# A nanobody against a DUF3786 domain-containing protein

## The starting design and its footprint

The starting design was a 112-residue nanobody (VHH) placed against a largely helical surface of a DUF3786 domain-containing protein from the TACK group. All structures and binding effects described here were computed, and none was measured. Residues are numbered sequentially along each chain, without an antibody numbering scheme.

Target: MEARSTLRPSDLIDIRGFEGGQAHHRFLVESLKQRLPVIKHLSRDDAARVAEALGGELVDFKIDEATEWALKVSPFKGFYIYFVLQRYSPEFEDRLLAFYNKEAPELGVPAEDASDFTVLYANAIIYAARRTLNRELPRLSRYL

Starting design: EVQLVESGGGLVQAGGSLRLSCVASGITYDLVDMAWYRQPPGNERDWVATISPVSTFYADSVKGRFTVSRDNAKNTLYLQMNSLEPEDTATYYCWDFENLIWGQGTLVTVSS

Predicted starting complex, target first:
């Protein structure tokens, strides 16, 4: 097992770091917010189990003190998506954010593909949670 | 209890075509978020194509040559591979994001 290095904010970008990515930013914010009612129920231990099921891992990364977990997945070699849950409730709304390794645009990953993968893997987190956690989670739709 | 079985692999000359199938059994729902991956000999498993309810998308190396589709009445995922190149030689796997399972794979060999 490779030892994890500390992940710094400067190592990551959001969708706007991709060429043309600004056009996808609001869509991703809303898409992740729509999935938050299920994903917010994942404790750090839950998220670790979900990450393993997806071939990913939890990483040692914090945006702030409210950061509960950061979950790394890799749709393909060299492209990483980091889902970060910030737990602010009950005083403020929780947040689910997505970041990427800063090298991803250099691999030629278009912003549209990064956006599609992000939504797909947000769904995959929910699918994995329903399969690997032995408890009820809220339903969002027929498939989620 | 859910199982994925790929078929349709084989030996084909460069420039040829193959259609791969991935039949799902033991499921009680439609195939939704599915993908094809491939593992070239001696290399890591690479992503090929993904299908969701709203879109399909492809690795750059196969874009324009490969098409993913599905037939939920038959619980089958397809990969149509055209203009095959020797670099497409690999074992091809289907992946079901919802059930977290891989198929056993089907070997595609593209000769020059």
């Amino acid at each position: 097992m490779e030892a994890r290095s500390t992940l710094r904010p400067s190592d990551l970008i959001d969708i706007r770091g991709f060429e043309g990515g600004q056009a996808h930013h609001r869509f991703l914010v809303e898409s992740l917010k729509q999935r938050l009612p299920v994903i917010k129920h994942l404790s750090r231990d839950d998220a670790a189990r979900v990450a393993e099921a997806l071939g990913g891992e939890l990483v040692d990364f914090k945006i702030d003190e409210a950061t509960e977990w950061a979950l790394k997945v890799s749709p393909f070699k060299g492209f990483y998506i980091y889902f970060v849950l910030q737990r602010y409730s009950p005083e403020f709304e929780d947040r689910l954010l997505a970041f990427y390794n800063k090298e991803a645009p250099e691999l030629g990953v278009p912003a549209e593909d990064a956006s599609d993968f992000t939504v797909l893997y947000a769904n995959a987190i929910i699918y994995a949670a329903r399969r690997t956690l032995n408890r009820e989670l809220p339903r969002l739709s027929r498939y989620l | 209890e859910v199982q994925l079985v790929e078929s349709g692999g084989g030996l084909v000359q460069a420039g040829g075509s193959l259609r791969l199938s991935c039949v799902a059994s033991g499921i009680t729902y439609d195939l939704v978020d599915m993908a094809w991956y491939r593992q070239p000999p001696g290399n890591e498993r690479d992503w090929v194509a993904t299908i969701s309810p709203v879109s399909t998308f492809y690795a750059d190396s196969v874009k324009g040559r490969f098409t993913v589709s599905r037939d939920n009445a038959k619980n089958t995922l397809y990969l149509q591979m055209n203009s095959l190149e020797p670099e497409d030689t690999a074992t091809y796997y289907c992946w079901d994001f919802e059930n977290l399972i891989w198929g056993q794979g089907t070997l595609v060999t593209v000769s020059s």

In CDR1, D30 formed a salt bridge with target R142, V32 rested on target Y143, and D33 lay against target L120 and Y127, hydrogen-bonding to the tyrosine. Framework W47 covered target F76 and F117. In CDR2, T50 met target L120, and F57 met target D116 and F117.

CDR3 ran alongside the target helix bearing Y127. F97 packed against target L120, Y121 and Y127, and E98 also leaned on that tyrosine. N99 hydrogen-bonded to target R131, and L100 lay against target A128 and R131.

Each step mutated the current lead, meaning the best design so far, and was compared with it.

## Around target Y127

Step 1 made F97I in CDR3, replacing the ring that contacted target L120, Y121 and Y127. The binder bearing F97I was predicted to engage the target far less tightly than the current lead. No reliable pose emerged. Isoleucine is hydrophobic but shorter and branched near the backbone, so it probably could not span the three residues as a flat ring did.

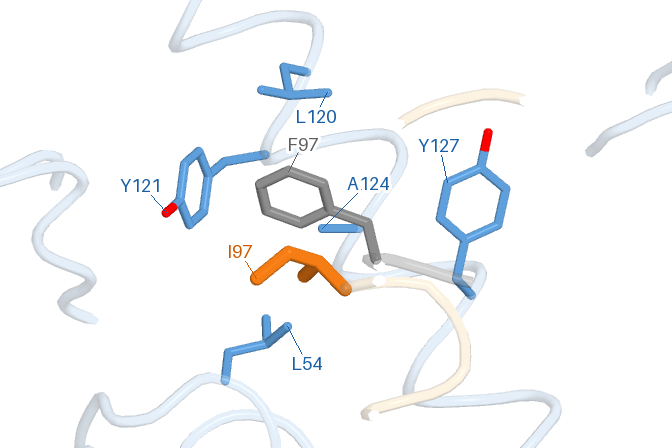
F97I overlaid on the earlier pose near target L120, Y121 and Y127, with the old side chain gray, the new one orange and target residues blue. Here and below, any dashes link polar atoms that lie close in one sampled model; the discussion ignores those that don't recur across predictions.

Step 2 made N99Q, lengthening the CDR3 amide that hydrogen-bonded to target R131. For predicted binding, the mutation was essentially neutral, and it was not kept. Q99 retained a hydrogen bond to R131 and added one involving the backbone. Either amide could apparently serve this arginine, and the extra bond brought no clear gain.

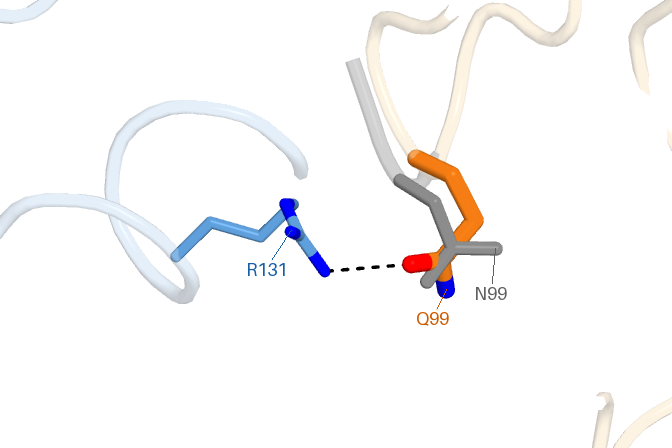
N99Q beside target R131.

Step 3 made F97K, putting a charged chain in place of the ring against target L120, Y121 and Y127. With F97K, the binder appeared in the model to bind much less tightly, and it could not be placed with confidence. Lysine likely lost the broad ring contact while bringing a charge into mostly nonpolar surroundings.

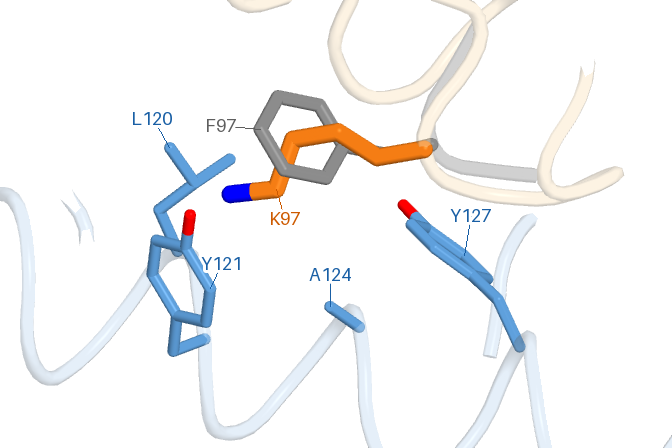
F97K overlaid on the earlier pose near target L120, Y121 and Y127.

Step 4 made D33N in CDR1, where the aspartate contacted target L120 and hydrogen-bonded to target Y127. This variant was expected to hold the target far more weakly than the current lead, and its pose was uncertain. Asparagine nearly matches aspartate in size, which suggests that the carboxylate itself mattered, perhaps as the stronger acceptor for the tyrosine hydroxyl.

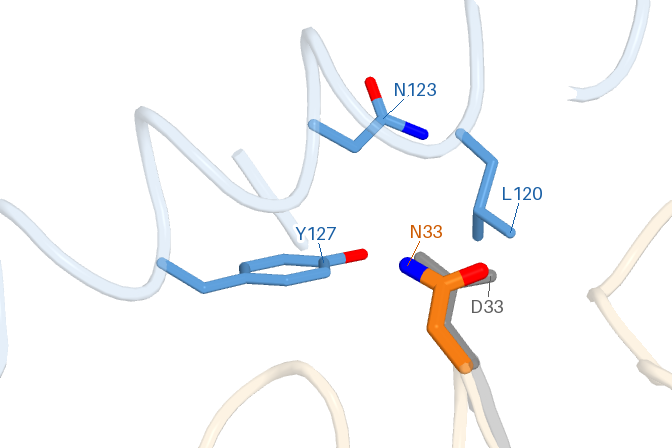
D33N overlaid on the earlier pose near target L120, N123 and Y127.

Step 5 made E98R, reversing the charge of a CDR3 residue that leaned on target Y127. The computed effect on binding was strongly beneficial, and the variant became the current lead. R98 kept the Y127 contact and also reached target Y143. Arginine's long chain and flat, charged tip suit aromatic rings, so bridging the two tyrosines may explain the gain.

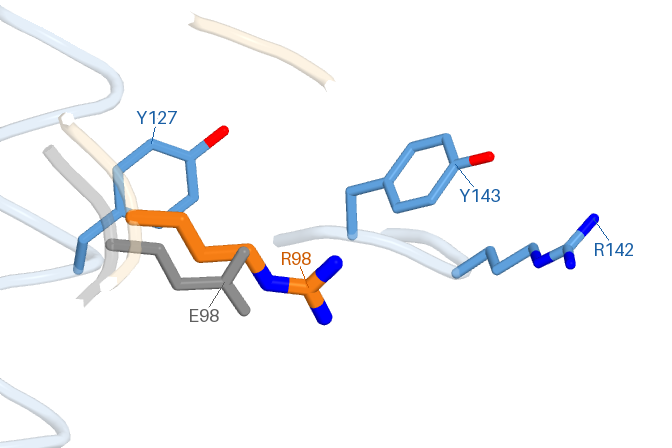
E98R with target Y127, R142 and Y143.

## The CDR2 edge and the neighboring loops

Step 6 made Y58F+F97Y+L100M. In CDR2, Y58 only grazed target D113; in CDR3, F97 lay against target L120, Y121 and Y127, and L100 against target A128 and R131. With these mutations, the binder was predicted to bind about as tightly, and the current lead stood. F58 remained peripheral, Y97 kept all three partners, and M100 added target A53 to leucine's contacts. A ring at 97 and a flexible nonpolar chain at 100 seemed to preserve the fit, although opposing effects could have canceled.

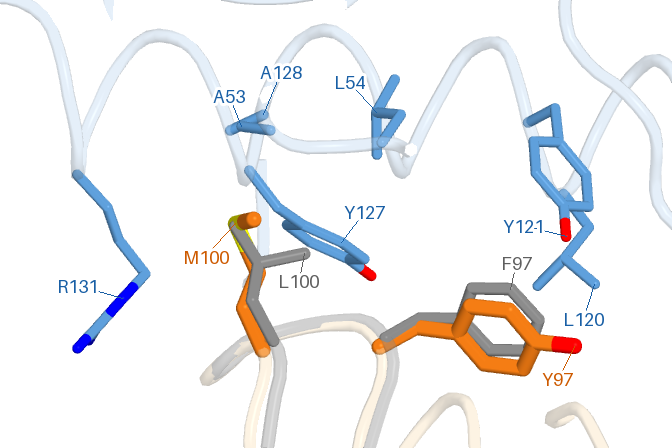
F97Y+L100M among target A53, L120, Y121, Y127, A128 and R131.

Step 7 made S55I, removing a CDR2 hydroxyl that hydrogen-bonded to target D116 in the current lead. The binder bearing S55I engaged the target more tightly in the prediction, and the mutation was carried forward alongside E98R. I55 packed against D116, and binder T50 regained its contact with target L120. A hydrogen bond at the rim competes with water, so it may have been worth less than the added packing.

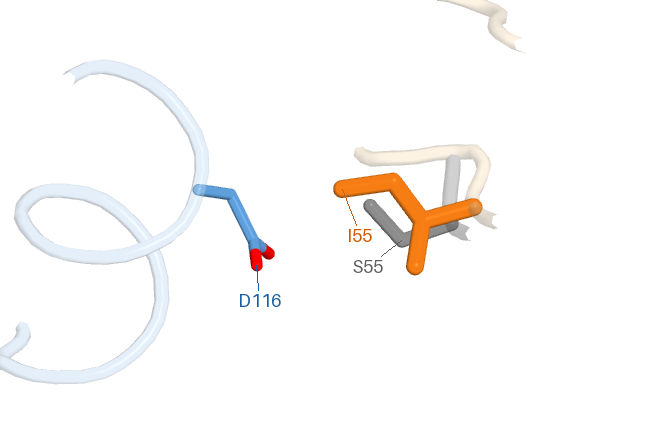
S55I beside target D116.

Step 8 made D30L+D33Y+L100K. In the current lead, D30 paired with target R142 and both hydrogen-bonded to and packed against target Y143. D33 contacted target L120 and hydrogen-bonded to target N123 and Y127, while L100 lay against target A128 and R131. The combination was highly detrimental to predicted binding, gave no dependable pose and was dropped. It removed both carboxylates and put a positive charge near target R131. Any of these could have hurt, though step 4 had already shown position 33 to be sensitive.

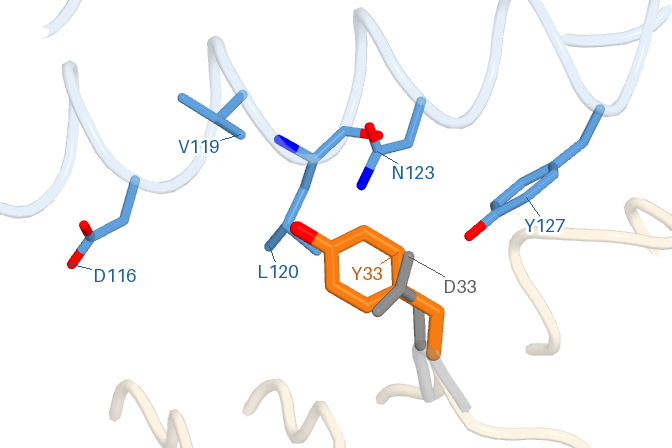
D33Y overlaid on the earlier pose near target L120, N123 and Y127.

Step 9 made S52T+I55A+R98E. In CDR2, S52 had no persistent target contact and I55 lay against target D116; in CDR3, R98 bridged target Y127 and Y143. With this set, the binder was modelled as binding more tightly, and it became the current lead. T52 brushed target L120, A55 brushed target D116, and the restored E98 contacted only Y127. Binder Y37 lost a hydrogen bond to the backbone of target P75, and T50 lost its L120 contact. These sparser contacts did not explain the gain, and no single mutation could be credited. Arginine at 98, helpful earlier, was evidently dispensable in this setting.

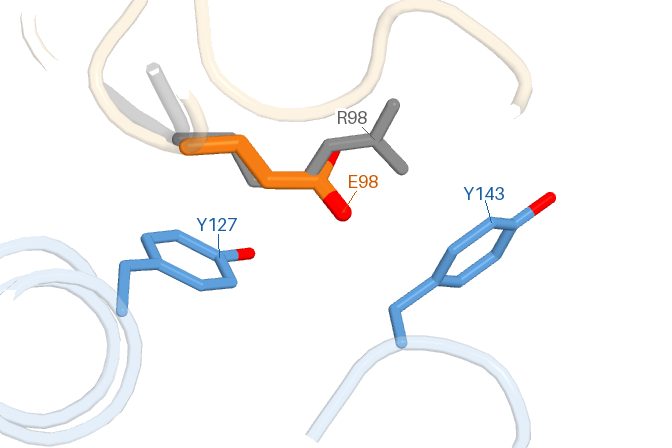
R98E with target Y127 and Y143.

## Along the helix from target L120 to R131

Step 10 made D30W+T52I+L100I. D30 held the salt bridge to target R142, T52 lightly touched target L120, and L100 rested on target A128 and R131. The variant was predicted to engage the target far less tightly than the current lead and was set aside. W30 found no steady partner. I52 packed against target D116 and L120, and I100 added target A53 and Y127, while binder T50 and F57 gained target F117 and D113, respectively. However, binder V32 left target Y143, and D33 lost both its packing and its hydrogen bond with Y127. The added packing apparently could not make up for a loosened CDR1.

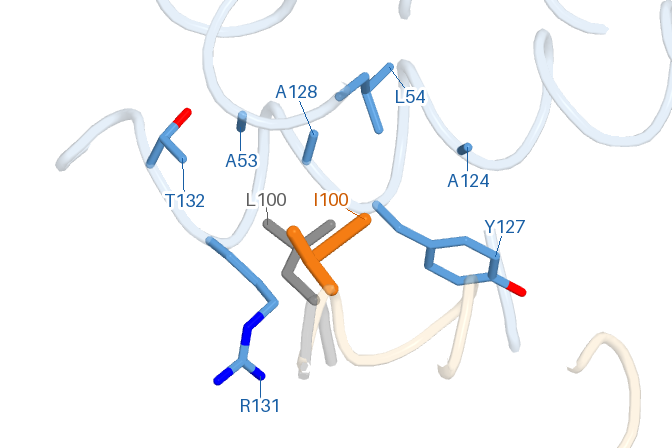
L100I among target A53, Y127, A128 and R131.

Step 11 made T52A+F97Y+N99W. In the current lead, T52 and N99 made only glancing contact with target L120 and R131, respectively, and F97 met target L120, Y121 and Y127. Computationally, the combination was very detrimental to binding, and it was not kept. A52 still grazed L120 and W99 packed against R131, but Y97 lost Y127 and binder L100 lost R131. Binder K63 also lost a salt bridge to target D113, while binder Y37, V54 and A55 gained contacts with target P75, V119 and D116, respectively. Since F97Y had been tolerated within step 6, the bulky tryptophan may have displaced CDR3, but it was never tested alone.

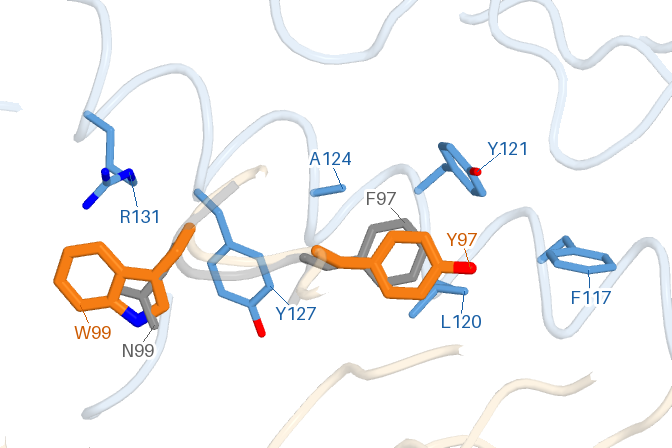
F97Y+N99W near target L120, Y121, Y127 and R131.

Step 12 made L100F, enlarging the CDR3 side chain against target A128 and R131. With L100F, the binder was expected to bind much less tightly, so leucine stayed. F100 kept both partners and added target A53, L54 and Y127, so a shortage of contacts was not the explanation. A rigid ring may have crowded a site that accommodated leucine and, within step 6, methionine.

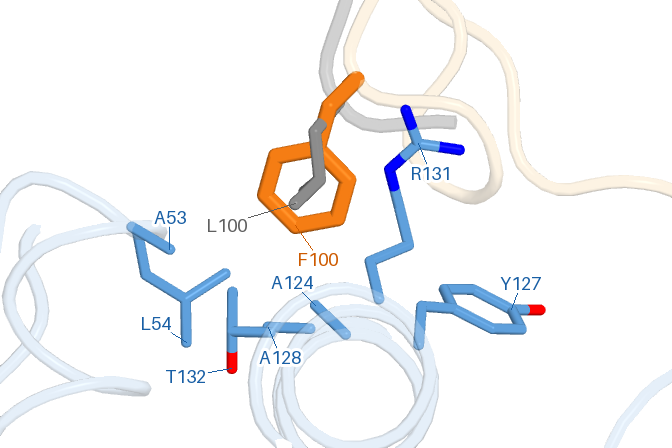
L100F among target A53, L54, Y127, A128 and R131.

## Target F117 and the face around Y127

Step 13 made F57L, shrinking the CDR2 residue that covered target D116 and F117. The binder bearing F57L was predicted to engage the target more tightly than the current lead, and replaced it. L57 kept both contacts and added target D113, while binder A55 settled against D116. The smaller side chain may have let CDR2 sit closer while still offering F117 a nonpolar partner.

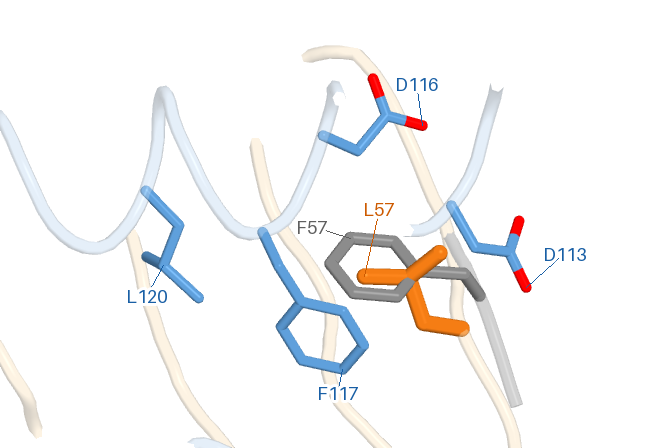
F57L with target D113, D116, F117 and L120.

Step 14 made D33F, replacing the CDR1 aspartate that contacted target L120 and hydrogen-bonded to target Y127. For predicted binding, this was severely detrimental, and no trustworthy pose was found. Phenylalanine could not form the hydrogen bond and was probably too large. Together with D33N, this pointed to a need for a compact carboxylate.

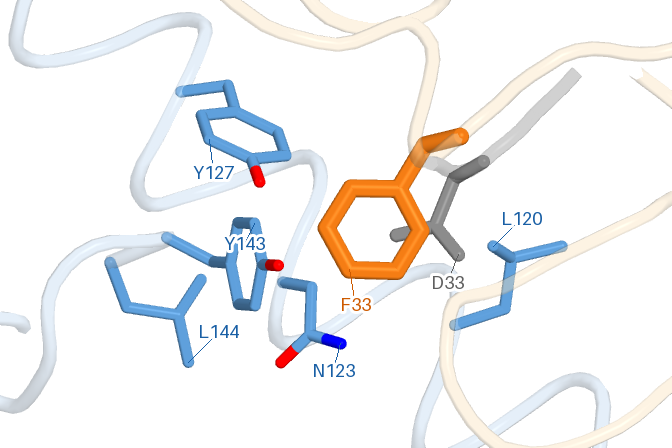
D33F near target L120, N123, Y127 and Y143.

Step 15 made F97I, now in the background carrying L57, where the ring still lay against target L120, Y121 and Y127. With F97I, the binder again appeared far weaker in the prediction and had no well-defined pose. The CDR2 changes had seemingly not relieved the need for a ring here.

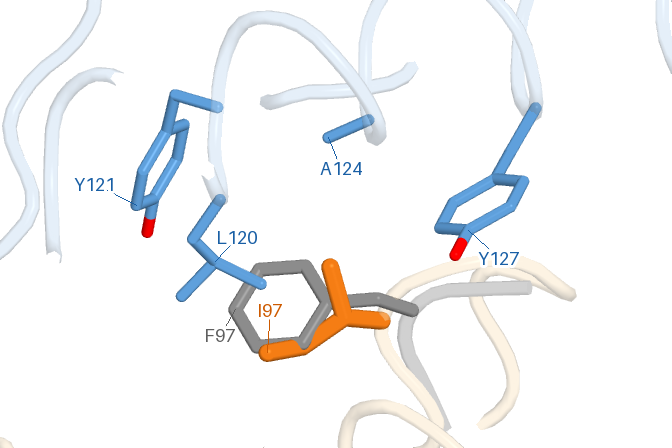
F97I overlaid on the preceding design's pose near target L120, Y121, A124 and Y127.

## The resulting design and the target's preferences

The best design overall came from step 13. It differed from the start by S52T+S55A+F57L, all in CDR2, and was predicted to bind far more tightly, with a confidently modelled interface.

Final design: EVQLVESGGGLVQAGGSLRLSCVASGITYDLVDMAWYRQPPGNERDWVATITPVATLYADSVKGRFTVSRDNAKNTLYLQMNSLEPEDTATYYCWDFENLIWGQGTLVTVSS

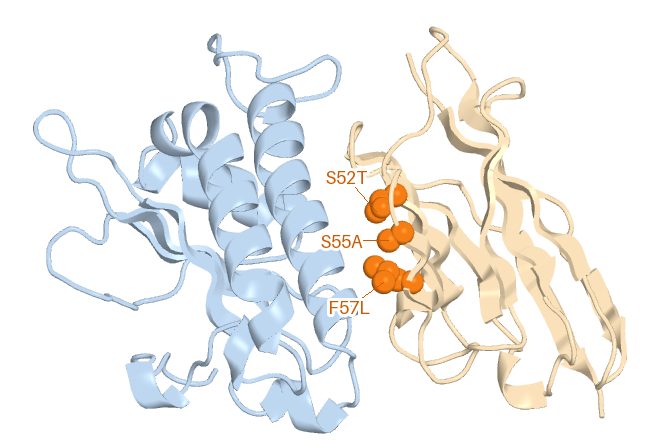
The whole final complex, with the target pale blue, the binder pale orange and side chains that differ from the start as orange spheres.

The predictions favored a binder anchored on target L120, Y121 and Y127 by an aromatic ring at 97 and an aspartate at 33. Isoleucine or lysine at 97, and asparagine or phenylalanine at 33, each caused a large predicted loss alone. They also favored keeping D30 against target R142 and Y143, though it was only replaced in combinations. Binder V32 and W47 maintained their contacts with target Y143 and with target F76 and F117, respectively, but were never varied.

The room for predicted improvement lay mainly in CDR2, facing target D113, D116 and F117. There the models preferred leucine to phenylalanine at 57 and a nonpolar residue at 55, with alanine accompanied by threonine at 52. In CDR3, either glutamate or arginine could serve at 98 depending on the background, and either amide at 99. Position 100 favored leucine, with methionine a possible alternative and phenylalanine one to avoid. The predictions argued against adding bulk merely to gain contacts, especially where it cost the hold of positions 33 and 97 on target Y127.